# Antibody Fv variants against an actinomycete polyketide cyclase family protein

The starting design was an antibody Fv modelled against a polyketide cyclase/dehydrase/lipid transport protein from Actinomycetes. It sat across a helical stretch near the target's C-terminus and the neighbouring loops, with the heavy chain supplying mostly nonpolar packing and the light chain supplying salt bridges. All structures and effects on binding described here came from computational prediction, not from experiment.

Target sequence: MPRPYASGVIAAPADTVWAQLRAFNDLPSWHPALSHSELVEGVDGQVGAVRRLTMASGGDPFDEKLITLDDTVRTFTYTFTGANPFGVRRYLSTVRVSPITDTGETFVEWWAEYDADASQEEELNTTFADGVFGTGIKELREKLA

Starting design: VH: QVQLQESGPGLVKPSETLSLTCTVSGFSLFYIFFHWVRQAPGKGLEWLGVILGNGSTYYNTPFTSRLTISVDTSKNQFSLKLSSVTAADTAVYYCARGPAPGMPHWGQGTLVTVSS VL: EIVLTQSPDFQSVTPKEKVTITCRASQSVFSALHWYQQKPDQSPKLLIKHASTLQSGIPSRFSGSGSGTDFTLTINSLEAEDAATYYCQQDYKRRETFGQGTKLEIK

Predicted complex (target, then binder):
Amino acid sequence: MPRPYASGVIAAPADTVWAQLRAFNDLPSWHPALSHSELVEGVDGQVGAVRRLTMASGGDPFDEKLITLDDTVRTFTYTFTGANPFGVRRYLSTVRVSPITDTGETFVEWWAEYDADASQEEELNTTFADGVFGTGIKELREKLA
Amino acid sequence: QVQLQESGPGLVKPSETLSLTCTVSGFSLFYIFFHWVRQAPGKGLEWLGVILGNGSTYYNTPFTSRLTISVDTSKNQFSLKLSSVTAADTAVYYCARGPAPGMPHWGQGTLVTVSS
Amino acid sequence: EIVLTQSPDFQSVTPKEKVTITCRASQSVFSALHWYQQKPDQSPKLLIKHASTLQSGIPSRFSGSGSGTDFTLTINSLEAEDAATYYCQQDYKRRETFGQGTKLEIK
């Protein structure tokens, strides 16, 4: 049951960080692995929104659907709705934003659950934890600090 | 399996531009962090800069006026140009790839000598 | 700029000893501190990522600890093949830096 995970601290208020993250279709503005995002279904920032993403490295576009979004606990989840460049099944990813009350900074967590062949799990876990989640948190920190 | 190989002239004259290419072989889902690192003979590792998958570049402060890192995605290559070289730029040059954290993949390095 | 200062610069060591190398950052890098081994005439090799996570394929005698500004690489029961130069590196900030290196030699 693979669970790649990354977290980080951002020197910005939680509502500022959440506003950027909940802008579901705006991913390429801060994540360097994506070159394009187009909203192909629904309303941005609302459950049911589908973003069509293109990797900066190239390849076919792929779709992600916003499954849950809760502004009160600053958490959202999303999944793939078709073929994806990682070849994973039953993918569910979660972003959670929490204030650090004694400093006014923000703690961001990003993780996923997925199904894949056992032989691929170590590489996929590294790709998600480091390449997607860790990279995104680092670049978000740079943008919002 | 991802592999990296540096290539370029081993000898460069002072005041000219040092130009190197790193060829990435083996397919990787994330070609998003491509670093250049150098090591002068008998010295430590010196980070030069990185190019990200979206084309963004970040350079070590002493090199911001002389260094250009670029990528050619059609050839799976990324490049280094260092202008106005002196003897102090003699080093082994490494390309390295990572997603963060760290740099798990390195080329074997290529020595560039700056000499008249 | 985040400066990483390693200690010691050089150490003569005996096989089977426990060896400790330190790295101090000029400001907090939290856990974004990584360790590399470089043997003579070879490329650097990632040993430890995120302060304490052992990279795949690295022997368990290597371990890392610390957070914030103070970090330690430990080699439990040194082997002769561990004679090398060791570097810490941070990627908390986009402009990344290496420590100056710690050279280990066999007595």
């Amino acid at each position: 049951m693979p669970r790649p995970y990354a977290s980080g601290v951002i020197a910005a208020p939680a509502d500022t960080v959440w506003a950027q993250l909940r802008a579901f279709n705006d991913l390429p503005s801060w994540h360097p692995a994506l070159s394009h995002s187009e909203l192909v279904e629904g309303v941005d920032g609302q459950v049911g929104a589908v973003r069509r993403l293109t990797m900066a490295s190239g390849g076919d576009p792929f779709d992600e659907k916003l499954i849950t979004l809760d502004d009160t606990v600053r958490t959202f989840t999303y999944t793939f709705t078709g073929a994806n460049p990682f070849g994973v099944r039953r993918y569910l990813s979660t972003v959670r934003v929490s204030p650090i009350t004694d400093t006014g900074e923000t703690f961001v967590e990003w993780w996923a659950e997925y199904d894949a062949d056992a032989s691929q799990e170590e590489e996929l876990n590294t790709t998600f934890a480091d390449g997607v989640f860790g990279t995104g948190i680092k670049e978000l920190r740079e943008k919002l600090a | 399996q991802v592999q990296l190989q540096e290539s370029g002239p081993g000898l460069v004259k002072p005041s000219e531009t040092l130009s190197l290419t790193c060829t990435v072989s083996g397919f990787s889902l994330f070609y998003i962090f491509f670093h250049w690192v150098r090591q002068a003979p008998g010295k430590g590792l010196e980070w030069l800069g990185v190019i990200l998958g979206n084309g963004s570049t970040y350079y070590n402060t002493p090199f911001t006026s002389r260094l250009t890192i670029s990528v050619d995605t059609s050839k799976n290559q990324f490049s280094l140009k260092l202008s106005s070289v002196t003897a102090a730029d003699t080093a082994v040059y490494y390309c390295a790839r990572g997603p963060a954290p760290g740099m798990p993949h390195w080329g074997q390095g290529t020595l560039v000598t700056v000499s008249s | 700029e985040i400066v990483l200062t390693q200690s010691p610069d050089f150490q003569s060591v005996t096989p089977k000893e426990k060896v400790t190398i330190t790295c101090r950052a000029s400001q907090s890098v939290f856990s974004a501190l990584h360790w590399y081994q470089q043997k003579p005439d070879q490329s650097p090799k990632l040993l430890i990522k995120h302060a304490s996570t052992l990279q795949s394929g690295i022997p368990s005698r290597f371990s890392g600890s610390g957070s914030g500004t103070d970090f330690t690489l430990t080699i439990n029961s040194l082997e002769a093949e561990d004679a090398a130069t060791y570097y810490c590196q941070q990627d908390y900030k986009r402009r990344e830096t290496f420590g100056q290196g710690t050279k280990l030699e066999i007595k």

Residues are numbered sequentially along each chain, not by an antibody scheme. Binder residues are marked heavy or light, and all others belong to the target.

In CDR-H1, heavy F30 lay among target A33, M55, F86, T127 and V132, while heavy L29 rested on P85 and F86. CDR-H2 met target P32, and CDR-H3 met D130. Light K49, light D91 and light R94 formed salt bridges with target D130, K138 and E139, respectively. Each mutant was compared with the parent sequence, meaning the best design up to that point.

1. Heavy I32L was expected to reduce affinity and was not kept. In CDR-H1, the isoleucine had packed against target A33 and T135, whereas the leucine could not be placed with confidence. The two side chains are the same size, so the position may prefer branching close to the backbone.

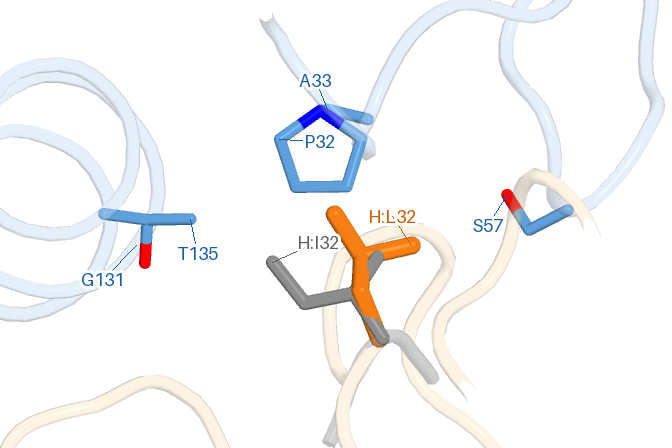
Heavy I32L near target P32, A33 and T135, with the old side chain gray, the new one orange and target residues blue. Only one of the repeated predictions is pictured each time, with dashes for its possible hydrogen bonds; the text follows the consensus of the predictions, so the two can differ.

2. Heavy P101I increased predicted affinity and became part of the parent sequence. The CDR-H3 proline had rested on target D130, while the isoleucine had no consistent partner in this model. Neighbouring heavy A100 gained a backbone hydrogen bond to K138, although heavy I32 lost T135 and light K49 lost its salt bridge with D130. Removing the proline's constraint may have let the loop settle more favorably.

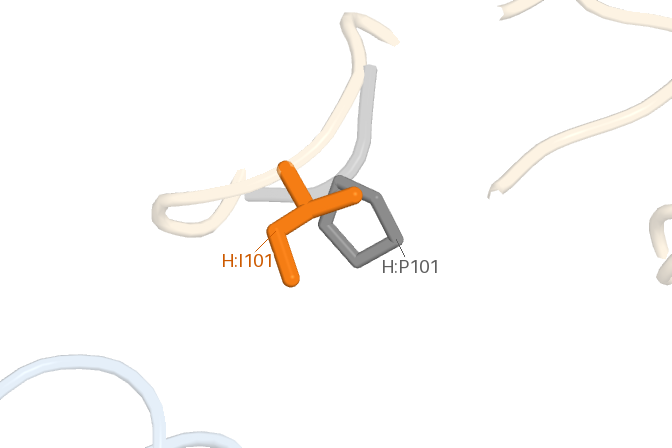
Heavy P101I, with the old binder superimposed on the new pose.

3. Heavy G53I was expected to enhance affinity and was carried forward. The CDR-H2 glycine had only grazed target P32 and A56, but the isoleucine packed against A56 and S57, plausibly filling empty space beside that loop. The pose also shifted, bringing heavy F30 onto H31 and A33 and heavy L29 onto P85. Among the contacts given up was a backbone hydrogen bond between heavy N54 and P32.

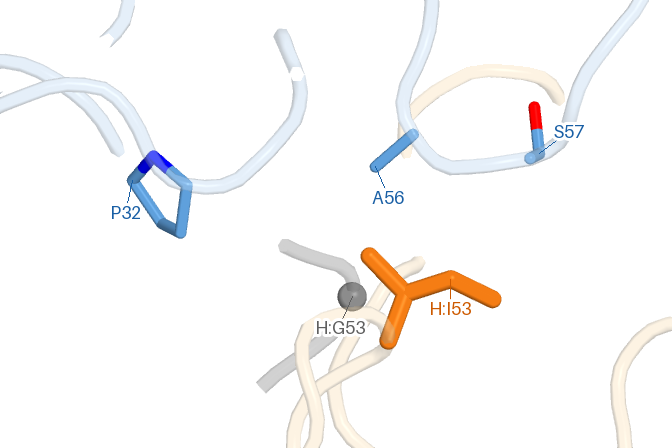
Heavy G53I beside target P32, A56 and S57.

4. With heavy F30N/I53Y, predicted affinity decreased sharply, and the parent sequence stood. Heavy F30 had contacted target H31, A33, M55, F86, G131 and V132, and heavy I53 had covered A56 and S57. Neither replacement had a reliable modelled position. A small, polar asparagine seems poorly suited to such a nonpolar pocket, but the bulky tyrosine may also have contributed.

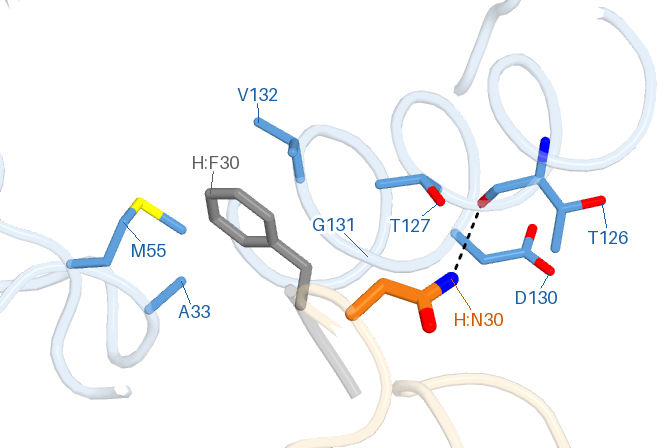
Heavy F30N among target residues including A33, M55, T127 and V132.

5. Light A32D decreased predicted affinity and was dropped. The CDR-L1 alanine had made no lasting contact, whereas the aspartate formed salt bridges with target K138 and R141. Light F30 gained V9, but heavy F30 lost H31, and heavy I101 lost a contact it had by then made with G134. The new ion pairs perhaps failed to repay that lost packing and the cost of stripping water from a carboxylate.

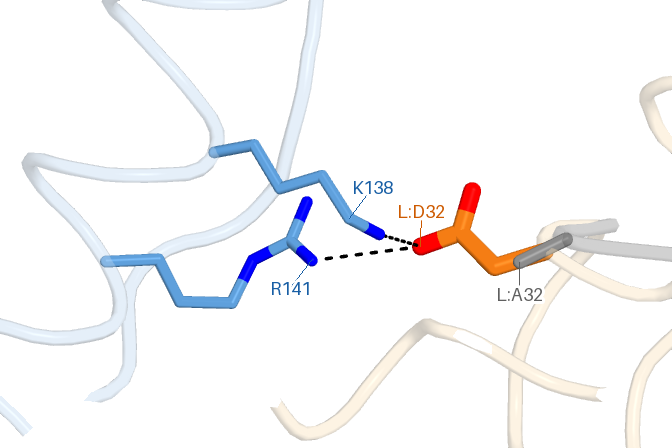
Light A32D with target K138 and R141.

6. Heavy L29F/light D91S was expected to reduce affinity greatly and was set aside. The leucine had touched target M55, P85 and F86, of which the phenylalanine kept only M55. In CDR-L3, the serine retained the backbone hydrogen bond to K138 but lost the aspartate's salt bridge, and light E96 paired with that lysine instead. Heavy F30 also lost H31 and A33. Disturbed CDR-H1 packing, the missing charge or both could have been responsible.

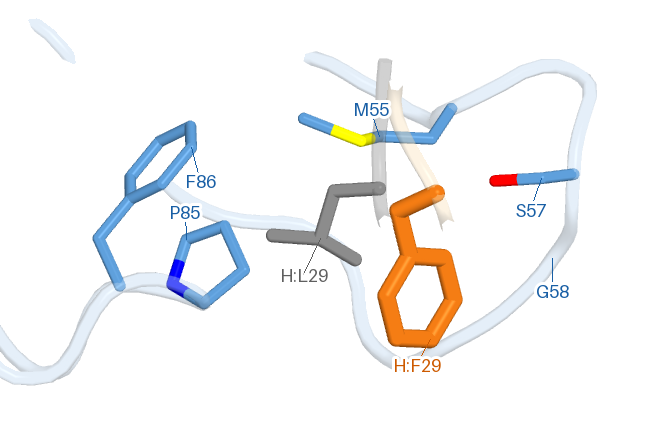
Heavy L29F near target M55, S57, P85 and F86.

7. Predicted affinity increased with heavy F30W/light R94K, and both mutations entered the parent sequence. The tryptophan kept the phenylalanine's partners and added target L34 and T127, while heavy L29 came away from P85 and F86. In CDR-L3, the lysine kept the salt bridge with E139 and still lay against E142, though without the arginine's ion pair there. Fuller occupation of the pocket is a plausible explanation, but neither mutation was tested alone.

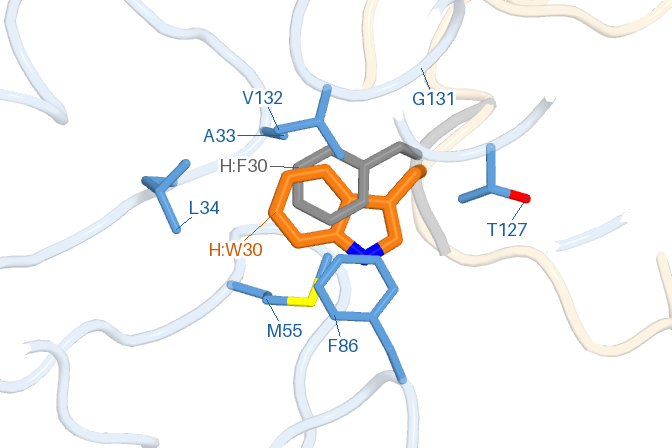
Heavy F30W among target A33, L34, M55, F86, T127 and V132.

8. Heavy A100H was expected to reduce affinity, so the alanine stayed. Both residues made backbone hydrogen bonds from CDR-H3 to target T135 and K138, but the histidine lost the alanine's packing against T135. A small side chain probably fitted better this close to the helix.

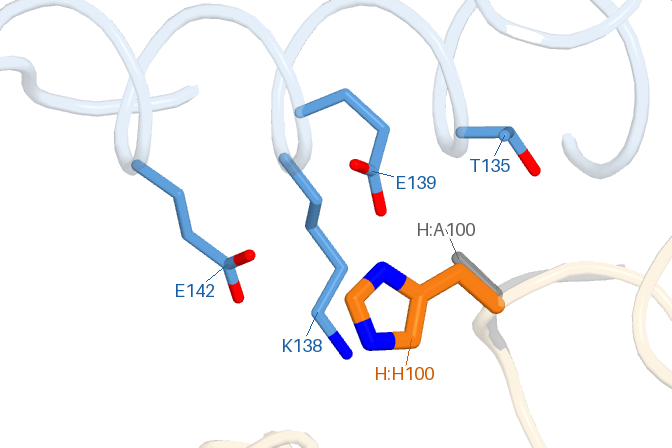
Heavy A100H beside target T135, K138, E139 and E142.

9. Heavy N54T/light A32E left predicted affinity about the same and was not adopted. The threonine packed against target P32, which the asparagine had only brushed. The glutamate formed salt bridges with K138 and R141 where the alanine had no regular partner, and light K49 gained packing on D130. As with aspartate at this position, added ion pairs came with no net benefit, although the two mutations could have offset each other.

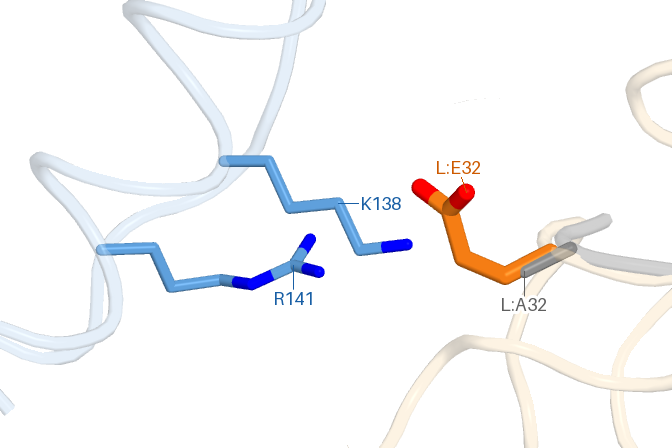
Light A32E with target K138 and R141.

10. Light S56H made little difference to predicted affinity, and the serine was retained. In CDR-L2, both side chains hydrogen bonded to target E122, and the histidine also leaned against it. The position appeared to tolerate either polar residue.

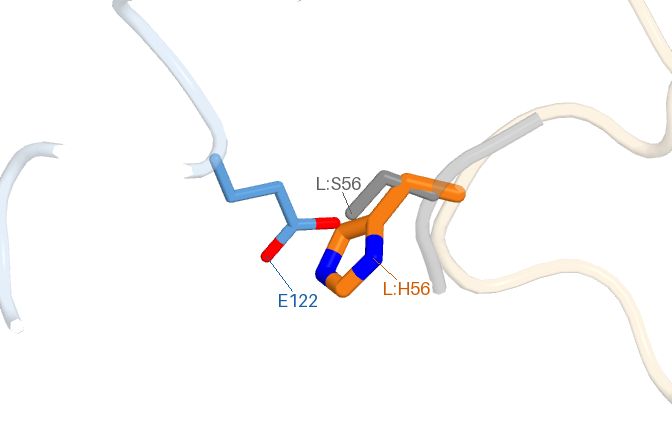
Light S56H next to target E122.

11. Predicted affinity was essentially unchanged by heavy W30F/I32V, and the parent sequence remained as it was. The phenylalanine lost target H31 and T127 but held the rest of the pocket. The valine, branched near the backbone like isoleucine, preserved the contacts with P32 and A33. Unless the valine compensated for a loss, tryptophan had little advantage over phenylalanine, which cautions against crediting it alone for mutant 7.

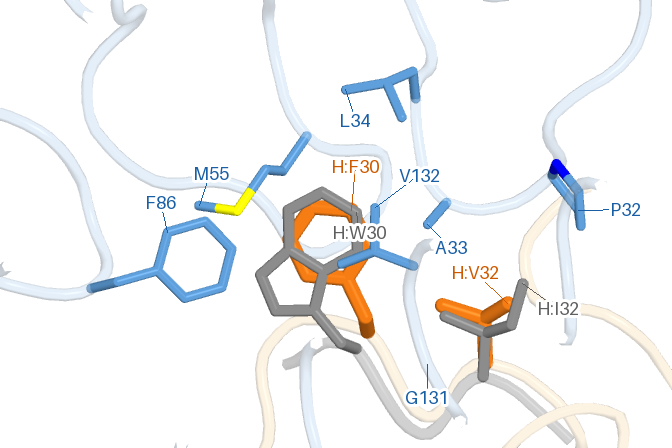
Heavy W30F/I32V with target P32, A33, L34, M55, F86 and V132.

12. Heavy W30Y/L52I was expected to reduce affinity and was discarded. The tyrosine lacked the tryptophan's contacts with target H31 and L34, although heavy L29 regained P85. In CDR-H2, the isoleucine sat on P32 as the leucine had. A hydroxyl may be unwelcome in the largely nonpolar pocket, but an effect of the isoleucine could not be excluded.

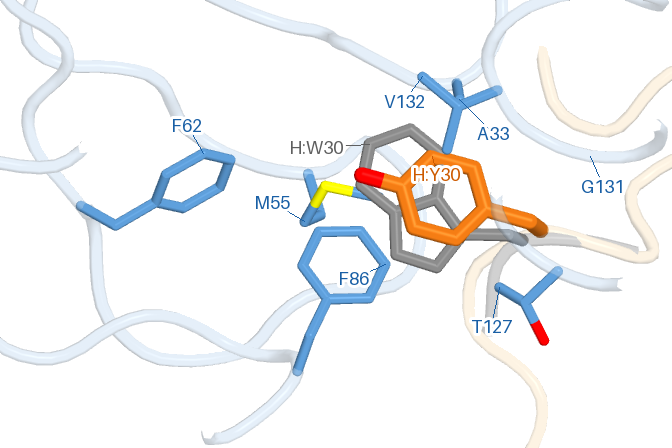
Heavy W30Y among target A33, M55, F62, F86 and V132.

13. Heavy W30I/A100H brought a large decrease in predicted affinity and was not kept. Of the tryptophan's partners, the isoleucine reached only target T127 and G131. The histidine kept K138 and gained a hydrogen bond to E139, but lost T135. Since heavy A100H alone had cost less on the same parent sequence, losing the aromatic ring probably added to the damage.

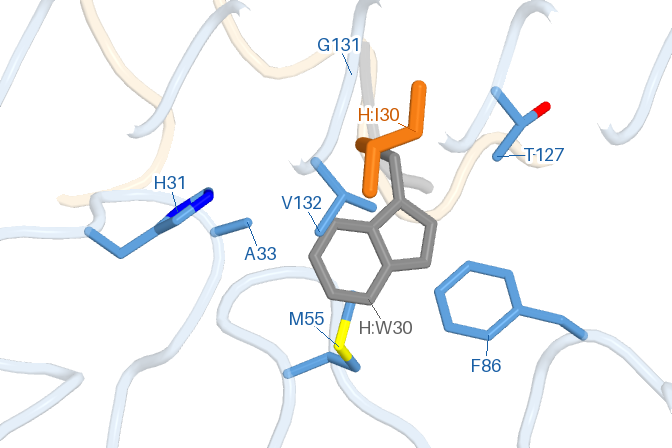
Heavy W30I with target H31, A33, M55, F86, T127 and G131.

14. For heavy I53L/light Y92G, predicted affinity decreased, and neither mutation was retained. The leucine covered target A56 and S57 just as the isoleucine had. In CDR-L3, the tyrosine had packed against R141, whereas the glycine made only glancing contact with K138, R141 and E142. The missing ring seems the likelier cause, though the two effects were not separated.

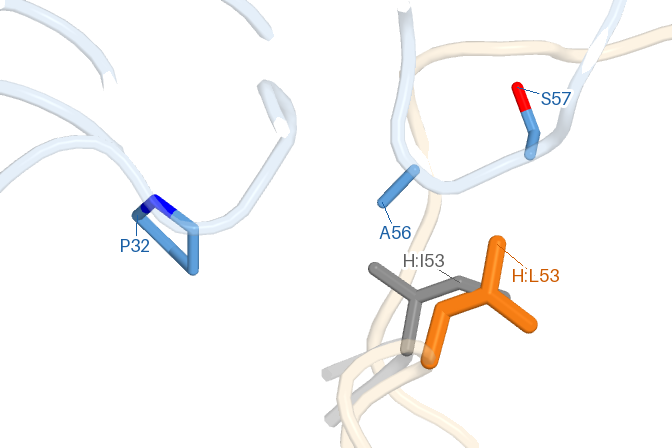
Heavy I53L beside target P32, A56 and S57.

The best design overall was mutant 7, which carried heavy F30W/G53I/P101I and light R94K. Its predicted affinity was far higher than that of the starting design, and its interface was modelled with confidence. In that model, heavy I101 lay against target D130 and G134, and light K49 formed a salt bridge with D130.

Final design: VH: QVQLQESGPGLVKPSETLSLTCTVSGFSLWYIFFHWVRQAPGKGLEWLGVILINGSTYYNTPFTSRLTISVDTSKNQFSLKLSSVTAADTAVYYCARGPAIGMPHWGQGTLVTVSS VL: EIVLTQSPDFQSVTPKEKVTITCRASQSVFSALHWYQQKPDQSPKLLIKHASTLQSGIPSRFSGSGSGTDFTLTINSLEAEDAATYYCQQDYKKRETFGQGTKLEIK

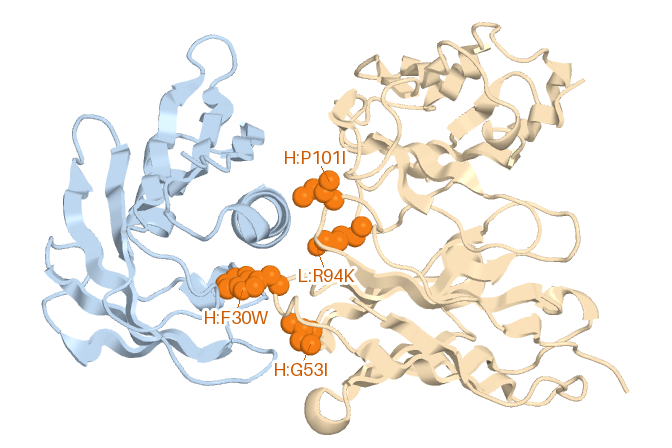
The whole final complex, with the target pale blue, the binder pale orange and side chains that differ from the start as orange spheres.

For this target, the predictions favored tryptophan or phenylalanine at heavy 30, filling the pocket lined by target A33, M55, F86, G131 and V132. Around it, they favored isoleucine or valine at heavy 32 and isoleucine at heavy 53, against target A56 and S57. Along the helix, they preferred a small alanine at heavy 100 and isoleucine over proline at heavy 101. The best design also had leucine at heavy 29, an acid at light 91 for target K138, an aromatic ring at light 92 for R141 and a base at light 94 for E139, although these positions were changed only in paired mutations.

The predictions argued against leucine at heavy 32, histidine at heavy 100 and, on the evidence of paired mutations, asparagine, isoleucine or tyrosine at heavy 30. An acid at light 32 brought no predicted gain despite its salt bridges. Overall, they favored well-fitted nonpolar side chains on the heavy chain over extra charge on the light chain.